Today's target was a glyoxalase/bleomycin resistance protein/dioxygenase from *Cupriavidus basilensis*: MEESMGEPFRYRELGYAALTVADLERSISFYRDLIGLELTGRTDGMAFMRCSSDHHNLVLYQGADPGLRRVAFELESRLEVDKAYRHFESRGLQPVEVECEECKALNQGRTFRVKEPASGLTFEFYAEVIQMIRPFTSSLDENRKTWPCSYWRKLV
The binder was an 88-residue helical minibinder, and it started from this sequence: MSEEARELVEEAAKVLRSLGFMPSKEDIEEIAKLIAFNKNPAGDPFEDAKAFLDNPEFREIFSEEEVEAFREDVEDFEEELEEYRRRG

The predicted pose of the binder on its target:
């Protein structure tokens, strides 16, 4: 029995965005101390930040070409990642597998990316992002308005 | 929502439609914000945030009070960081 009822695959949420930034430390300060995200981890040239139980909701890359690096959707399972890959492949969009080593560095499971040809935007589809044991708690006091970042902050 | 904000959401929807994948309206709106925030990025989040807040296309997403409060927070925090660097 076919289970596709107008959807090629089932997604869980818009999980994270990645940005290339000019000064990684300055960007970490902005997103942690002004916006209120938590720094989950960092490596040379990269930072992972969260506002949920996910390992990351924002990934920052140090680089010379700033901008929106990718938008990433978390899918319900690895099987849904397989379905999504075939969907984009069948549309001629040439999805590209992300190697296992990079998936491990991102703290997530199977991952692929597809570039939308008209806009040049890169979209990523993945499953099984590492869940943090410690609950997210914003560091901002209630009197300070935050950047309007509903993506980075789940509605409460 | 303003007509300008609706147009940005429609542009995001068009990108997603070309992939053959339509997420929720809420997620499309967030993608529209991400695209707009990074339209002409300096790569410095203080400058990018101020440019975003001055963008008339997004002025009607937030009240004038919200925009001004956040702009003040951005400017105040940037000054705090500059003072810290000067002392250290």
């Amino acid at each position: 029995m076919e289970e596709s009822m107008g959807e090629p695959f089932r997604y869980r949420e818009l999980g994270y965005a990645a940005l290339t930034v000019a000064d990684l430390e300055r960007s970490i300060s902005f997103y942690r101390d002004l916006i209120g995200l938590e720094l989950t981890g960092r490596t040379d040239g990269m930072a992972f930040m969260r506002c949920s139980s996910d390992h990351h909701n924002l990934v920052l890359y140090q680089g010379a070409d700033p901008g929106l690096r990718r938008v990433a959707f978390e899918l319900e399972s690895r099987l849904e990642v397989d379905k999504a890959y075939r969907h984009f492949e069948s549309r001629g969009l040439q999805p590209v597998e992300v190697e296992c080593e990079e998936c491990k560095a991102l703290n997530q499971g199977r991952t692929f990316r597809v570039k939308e040809p008209a806009s040049g935007l890169t979209f990523e589809f993945y499953a099984e992002v590492i869940q943090m044991i410690r609950p997210f708690t914003s560091s901002l006091d209630e009197n300070r308005k935050t950047w309007p970042c509903s993506y980075w902050r789940k509605l409460v | 929502m303003s007509e300008e904000a609706r147009e940005l959401v429609e542009e995001a929807a068009k990108v997603l439609r070309s992939l053959g994948f339509m997420p929720s309206k809420e997620d499309i709106e967030e993608i529209a914000k991400l695209i707009a925030f990074n339209k002409n990025p300096a790569g410095d989040p203080f400058e990018d945030a101020k440019a975003f807040l001055d963008n008339p296309e997004f002025r009607e997403i937030f009240s004038e009070e919200e925009v001004e409060a956040f702009r003040e927070d951005v400017e105040d925090f940037e000054e705090e960081l500059e003072e810290y660097r000067r002392r250290g």

Every structure and ranking here was computed; nobody has tested at the bench whether any of these designs binds.

The target site combined three surfaces. One was a helix running from E25 to I35, with R26, S29, F30 and L34 facing the binder. Another was a set of strands offering L14, V71, F73, E116 and F123. The third was a patch near the chain's end, with R144, W147, Y151 and K154. The binder met the strands with helix 1, the loop after it and helix 2, and met the target's helix mostly with helices 3 and 5. The starting design was the first current lead.

The first mutant was L19Q/L34I/N38G/P45L. In the lead, binder L19, on helix 1, lay against target L93, E116 and F123, while its backbone hydrogen-bonded to H87 and R91. L34 touched A17, N38 touched G67 and L68, and P45 touched S27 and F30. Predicted affinity was far lower, and the lead stayed. The model gave no reliable placement, so there were no new contacts to read. Glutamine's polarity may have suited the surface around F123 poorly.

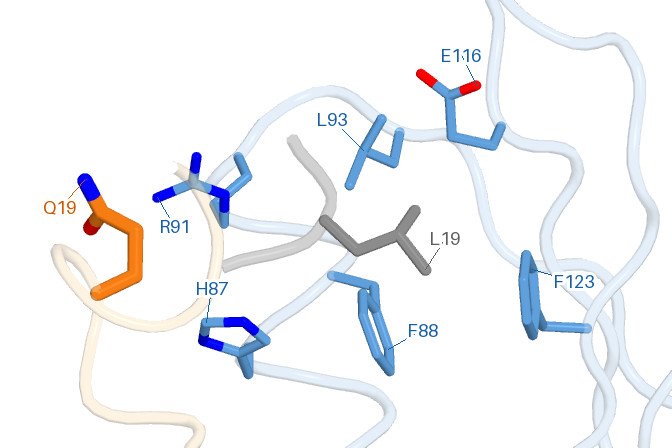
Close-up of L19Q laid onto the earlier design's pose, near target H87, R91, E116 and F123, with the old side chain gray, the new one orange and target residues blue. These views use one predicted model apiece and draw its polar contacts as dashes; the description keeps to bonds found in a majority of the models.

Next came F46Y/D73L/V74L/L81F. F46, on helix 3, had covered R26 and F30; on helix 5, D73 had met R144, V74 had met L34, and L81 had met S29. The prediction put this mutant level with the lead, which was kept. Y46 held F30 but not R26, L73 moved to L34 and W147, L74 made only light contact, and F81 stayed on S29. The swaps largely preserved nonpolar character, which may be why little changed.

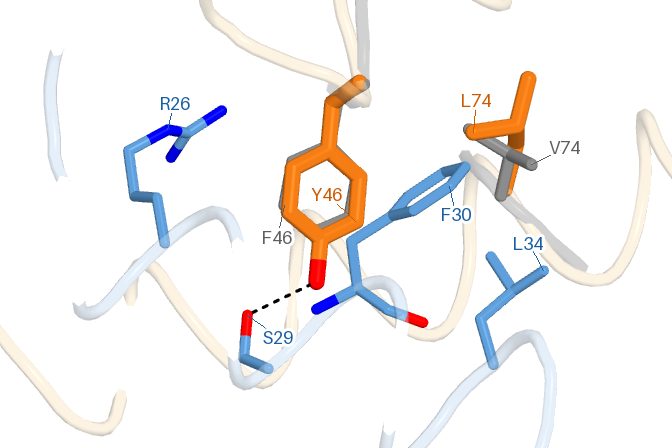
Close-up of F46Y and V74L beside target R26, S29, F30 and L34.

The E30L/A42V/F70E mutant changed helix 2, a loop and helix 5. E30's side chain had hydrogen-bonded to the backbone of Y151, A42 had grazed A22 and P66, and F70 had covered L34, I35, W147 and P148. It ranked about even, so the lead did not change. L30 now sat against L14 and W147, V42 behaved like A42, and E70 formed a salt bridge with K154. That charge pairing may have offset the lost aromatic contacts.

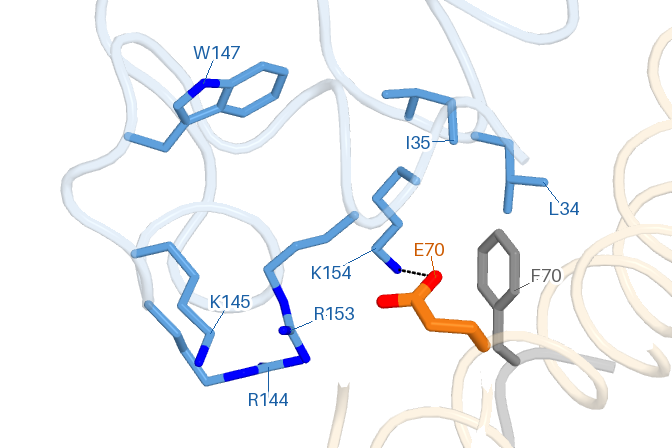
Close-up of F70E near target L34, I35, W147 and K154.

Then came F21M/M22K/A42T/I61F. F21, in the loop after helix 1, had touched F9, Y11, F73 and F125. M22 and I61 had no steady contact, and A42 had only its light one. This mutant came out ahead in the prediction and became the current lead. M21 kept Y11, F73 and F125, K22 lightly touched E7 and Y11, T42 changed little, and F61 still touched nothing. Methionine is nonpolar and flexible, which may have helped it stay among those aromatics, but the four swaps cannot be separated.

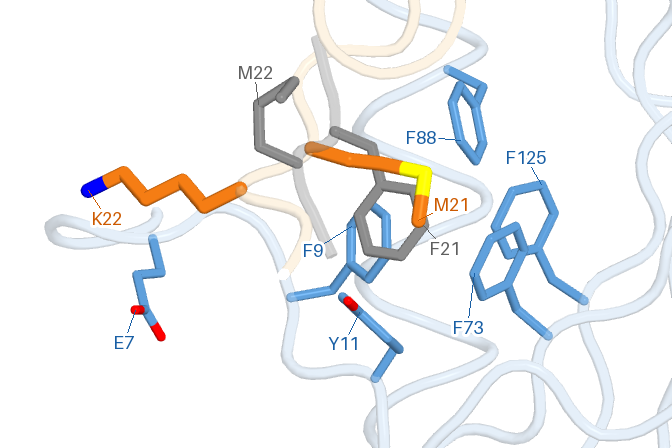
Close-up of F21M and M22K near target E7, F9, Y11, F73 and F125.

On that lead, the next mutant was N38V/P45A/F46W. N38, on helix 2, hydrogen-bonded through its side chain to the backbone of L68; P45 touched S27 and F30, and F46 touched R26 and F30. It fell far behind in the prediction, and the lead stayed. W46 had actually gained contacts, including hydrogen bonds to R26's backbone and to S29, and A45 kept its neighbors. V38 only grazed L19 and L68; valine cannot replace asparagine's hydrogen bond, a likely part of the loss.

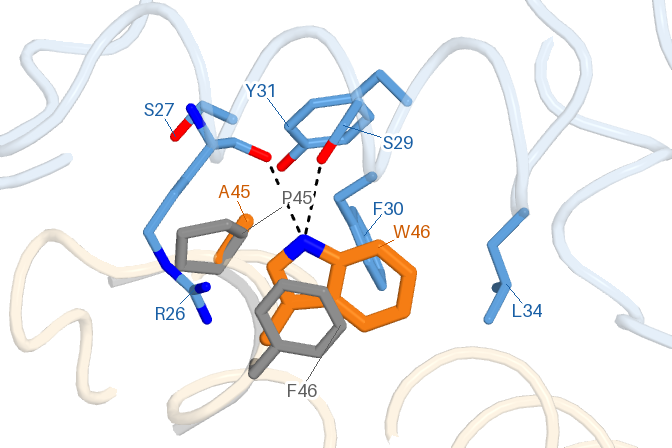
Close-up of P45A and F46W near target R26, S27, S29, F30 and L34.

P23D/N38P/F70A/D73L followed. P23 had lightly touched Y11, N38 had its bond to L68, F70 lay on I35 and W147, and D73 grazed L34 and R144. Predicted affinity dropped a long way, leaving the lead in place. D23, P38 and A70 all lost steady contact, while L73 found W147. Alanine is far smaller than phenylalanine, so the W147 patch was probably less well covered at position 70.

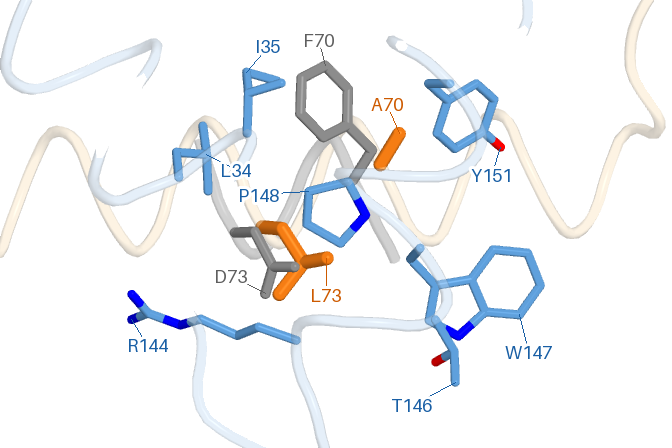
Close-up of F70A and D73L near target L34, I35, R144 and W147.

The F46L/L53A/F77L mutant changed two aromatics. F46 sat on R26 and F30, F77 on helix 5 sat on S29, D33 and L34, and L53 touched nothing steadily. It came out far behind, and the lead held. L46 made only slight contact with R26 and F30, L77 kept L34 alone, and A53 remained idle. Leucine lacks an aromatic ring, which may explain the thinner coverage; the salt bridge from binder E78 to R26 was also gone.

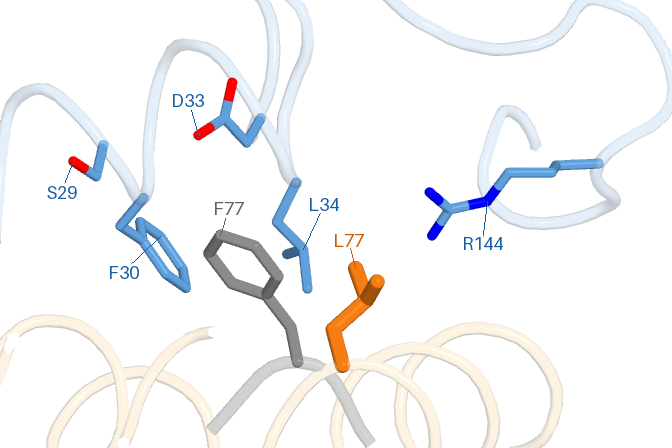
Close-up of F77L near target S29, F30, D33 and L34.

M21L/L34W/F52W came next. M21 touched Y11, F73 and F125; L34, on helix 2, touched L68 and V71; F52, on helix 3, touched Y151 and L155. This one trailed the lead in the prediction and was set aside. L21 met only F9, W34 shifted to A17, L19 and L68, and W52 merely brushed Y151. Tryptophan's bulk may have been awkward at one or both sites.

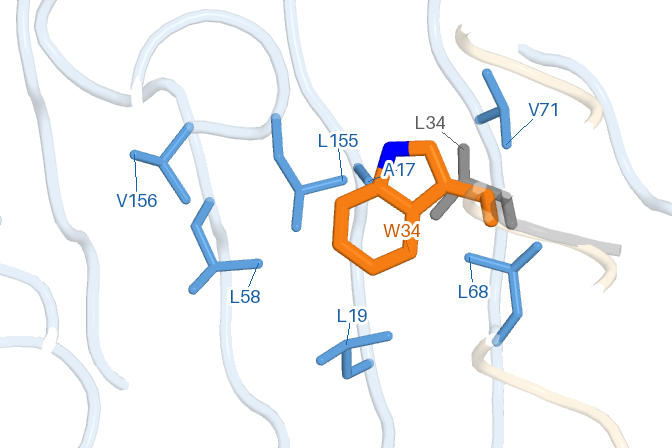
Close-up of L34W near target A17, L19, L68 and V71.

In I31V/P41A/V67I/L81Y, I31 on helix 2 had touched L14, P41 had touched P66 and G67, and V67 and L81 had no steady contact. Predicted affinity was essentially unchanged, and the lead was retained. V31 lightly touched L14, V71 and F73, A41 kept a weak hold on its neighbors, and I67 stayed clear of the target. Y81 now lay against R26 and S29. Valine is smaller than isoleucine but still nonpolar, consistent with a mild effect.

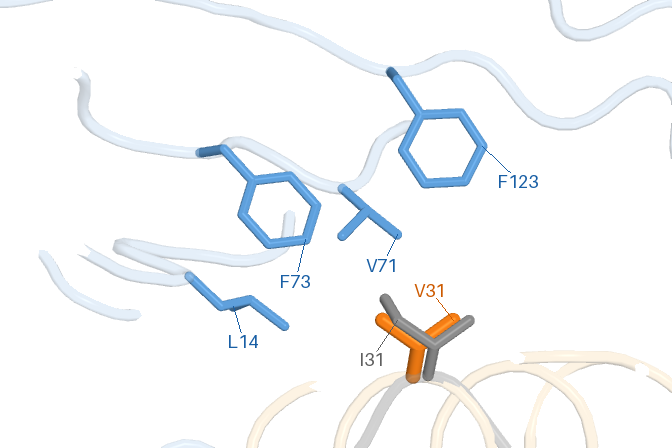
Close-up of I31V near target L14, V71 and F73.

The next mutant was E30M/P45V/E78R. E30 touched L14, P45 touched S27 and F30, and E78 on helix 5 made a salt bridge with R26. Predicted affinity was lower, so the lead stood. M30 reached L14, W152 and R153, and V45 met F30 and Y31. R78, however, placed a positive charge near R26, a plausible source of repulsion.

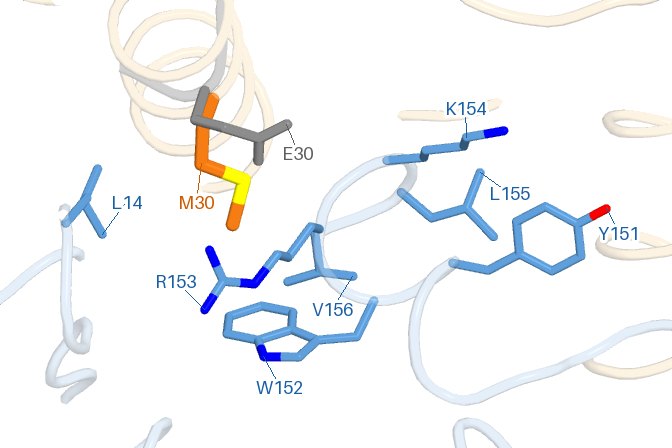
Close-up of E30M near target L14, Y151, W152 and R153.

M21V/E66V/E78D was then tried. M21 had its three aromatic neighbors, E66 had no steady contact, and E78 had its salt bridge. The mutant ranked far below the lead, which was kept. Yet V21 touched F9, Y11, F73 and F125, V66 gained W147 and Y151, and D78 kept the salt bridge. Those contacts did not explain the size of the drop, although hydrogen bonds from S24 to Y11 and from N38 to L68 had disappeared.

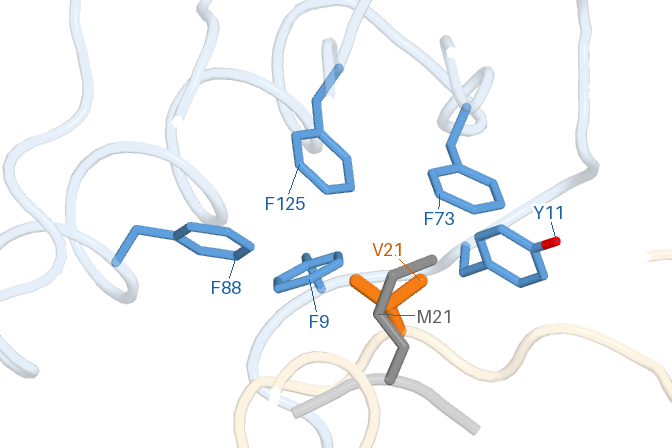
Close-up of M21V near target F9, Y11, F73 and F125.

For V15T/D73I/E78R, V15 on helix 1 lay on E116 and F123, D73 grazed L34 and R144, and E78 paired with R26. It finished behind in the prediction, and the lead did not move. T15 kept both neighbors and I73 settled on L34, but R78 only skimmed R26. Swapping a negative charge for a positive one beside R26 again looked unhelpful.

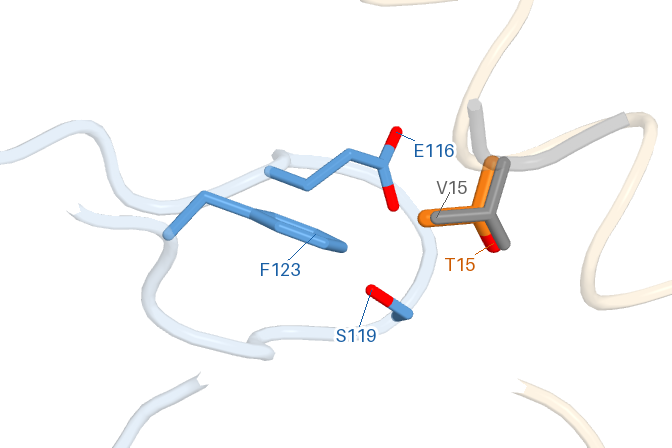
Close-up of V15T near target E116, S119 and F123.

L19K/S24I/L53F came after that. L19 touched F88, E116 and F123 and hydrogen-bonded to H87 through its backbone; S24's backbone bonded to Y11; L53 was idle. The prediction placed it far behind, so the lead remained. Again the modelled pose was too uncertain to yield contacts. Lysine's charge may have been a poor match for F88 and F123, but the companion swaps leave that open.

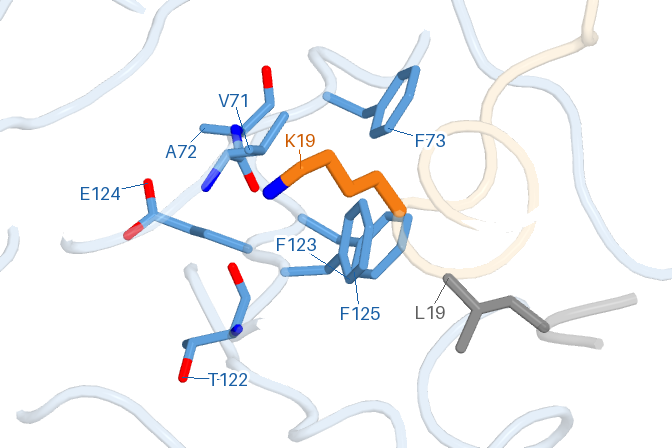
Close-up of L19K laid onto the earlier design's pose, near target V71, F73, F123 and F125.

K33R/F70R/V74R added arginines on helices 2 and 5. K33 had brushed L155, F70 covered I35 and W147, and V74 met L34. Predicted affinity was much lower, and the lead was unchanged. R33 moved to K154, R70 to W147, Y151 and K154, and R74 lost the target. Positive charges gathered near K154, so repulsion was a reasonable suspect.

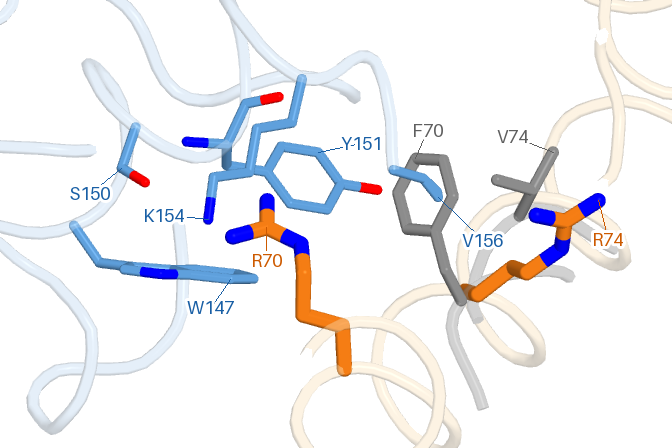
Close-up of F70R and V74R, with the old binder laid onto the new pose, near target W147, Y151 and K154.

With E30L/F52L/L81Y, E30 had touched L14, F52 had touched Y151 and L155, and L81 had no steady contact. Predicted affinity was higher, and this mutant became the current lead. L30 lay against L14 and K154, L52 let go of the target, and Y81 covered R26 and S29, while nearby E82 gained a salt bridge with R26. Nonpolar L30 probably suited L14 better than a charged side chain, though no single swap could be credited.

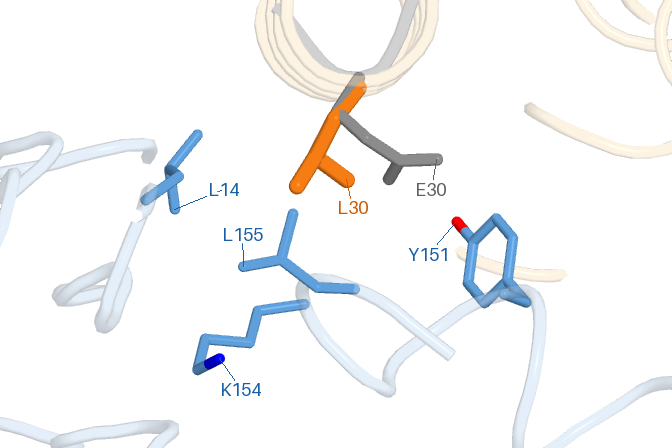
Close-up of E30L near target L14, Y151, K154 and L155.

Against that lead stood L19N/S24I/D73Y. L19 had its contacts with F88, E116 and F123, S24 its backbone bond to Y11, and D73 its contact with R144. The mutant came out behind, and the lead was kept. N19 retained the backbone bond to H87 and added a side-chain bond to E116, but lost F123. I24 touched Y11 without the hydrogen bond, and Y73 gained L34 and P148. Polar asparagine was probably a weaker partner for F123.

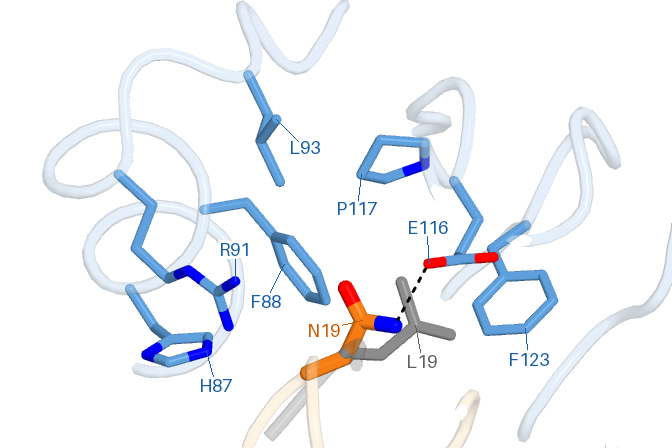
Close-up of L19N near target H87, F88, E116 and F123.

Then L19A/N38V/F58Y/F77M was tried. L19 and N38 had the contacts already described, F58 had none, and F77 touched S29, D33 and L34. It dropped far behind the lead, which stayed. A19 kept F88 and F123 but lost E116 and the backbone bond to H87; V38 touched G67 and L68 without a hydrogen bond; Y58 grazed L155; M77 lost S29. Alanine's small size may have left the site around position 19 underfilled.

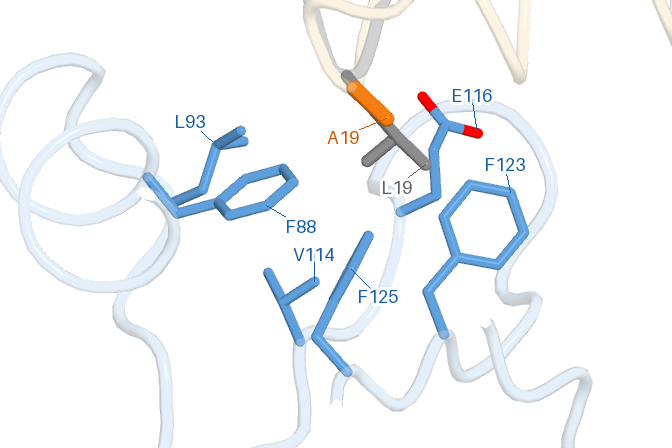
Close-up of L19A near target F88, E116, F123 and F125.

That closed the series. The overall best was the E30L/F52L/L81Y mutant, built on F21M/M22K/A42T/I61F, and its predicted affinity was far higher than the starting design's: MSEEARELVEEAAKVLRSLGMKPSKEDIELIAKLIAFNKNPTGDPFEDAKALLDNPEFREFFSEEEVEAFREDVEDFEEEYEEYRRRG

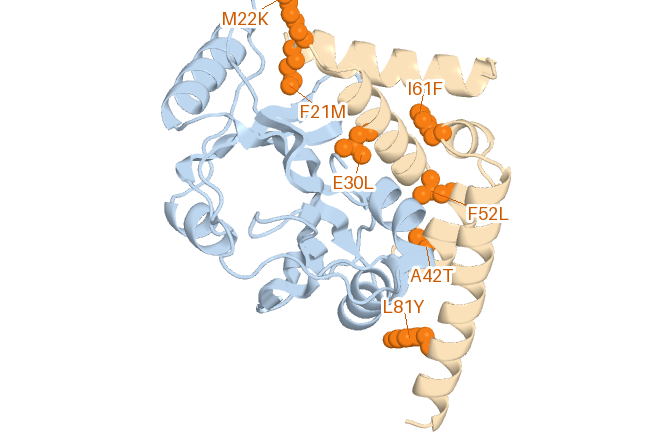
The whole final complex, with the target pale blue, the binder pale orange and the side chains that differ from the start as orange spheres.

So what did this target want, as far as the predictions went? They favored leucine at position 19, against F88, E116 and F123: glutamine, lysine, asparagine and alanine all ranked lower, always with companion swaps. At position 38 they favored asparagine, whose side chain bonded to the backbone of L68; glycine, valine and proline, which cannot make that bond, appeared only in mutants that fell far behind. Methionine at 21 suited the Y11, F73 and F125 pocket, with leucine and valine both in lower-ranked mutants.

Against the target's helix, aromatics looked best at 46 and 77, but tyrosine was tolerated at 46 and tryptophan came with a large loss. Proline at 45 also outlasted its replacements. Near R26, negative charge at 78 was the safer choice; arginine there trailed twice, although even aspartate sat in a poor mutant. Leucine at 30 and tyrosine at 81 belonged to the best design, yet each had also appeared in mutants that ranked level.

Position 70 was less clear: phenylalanine stayed, glutamate was tolerated beside K154, and alanine and arginine came with large losses. The advice, then, was to keep nonpolar side chains on the strands, aromatics on the helix and negative charge near R26, and to avoid extra positive charge near R26 and K154. Because the swaps always came in groups, each lesson remained a lead to test one change at a time.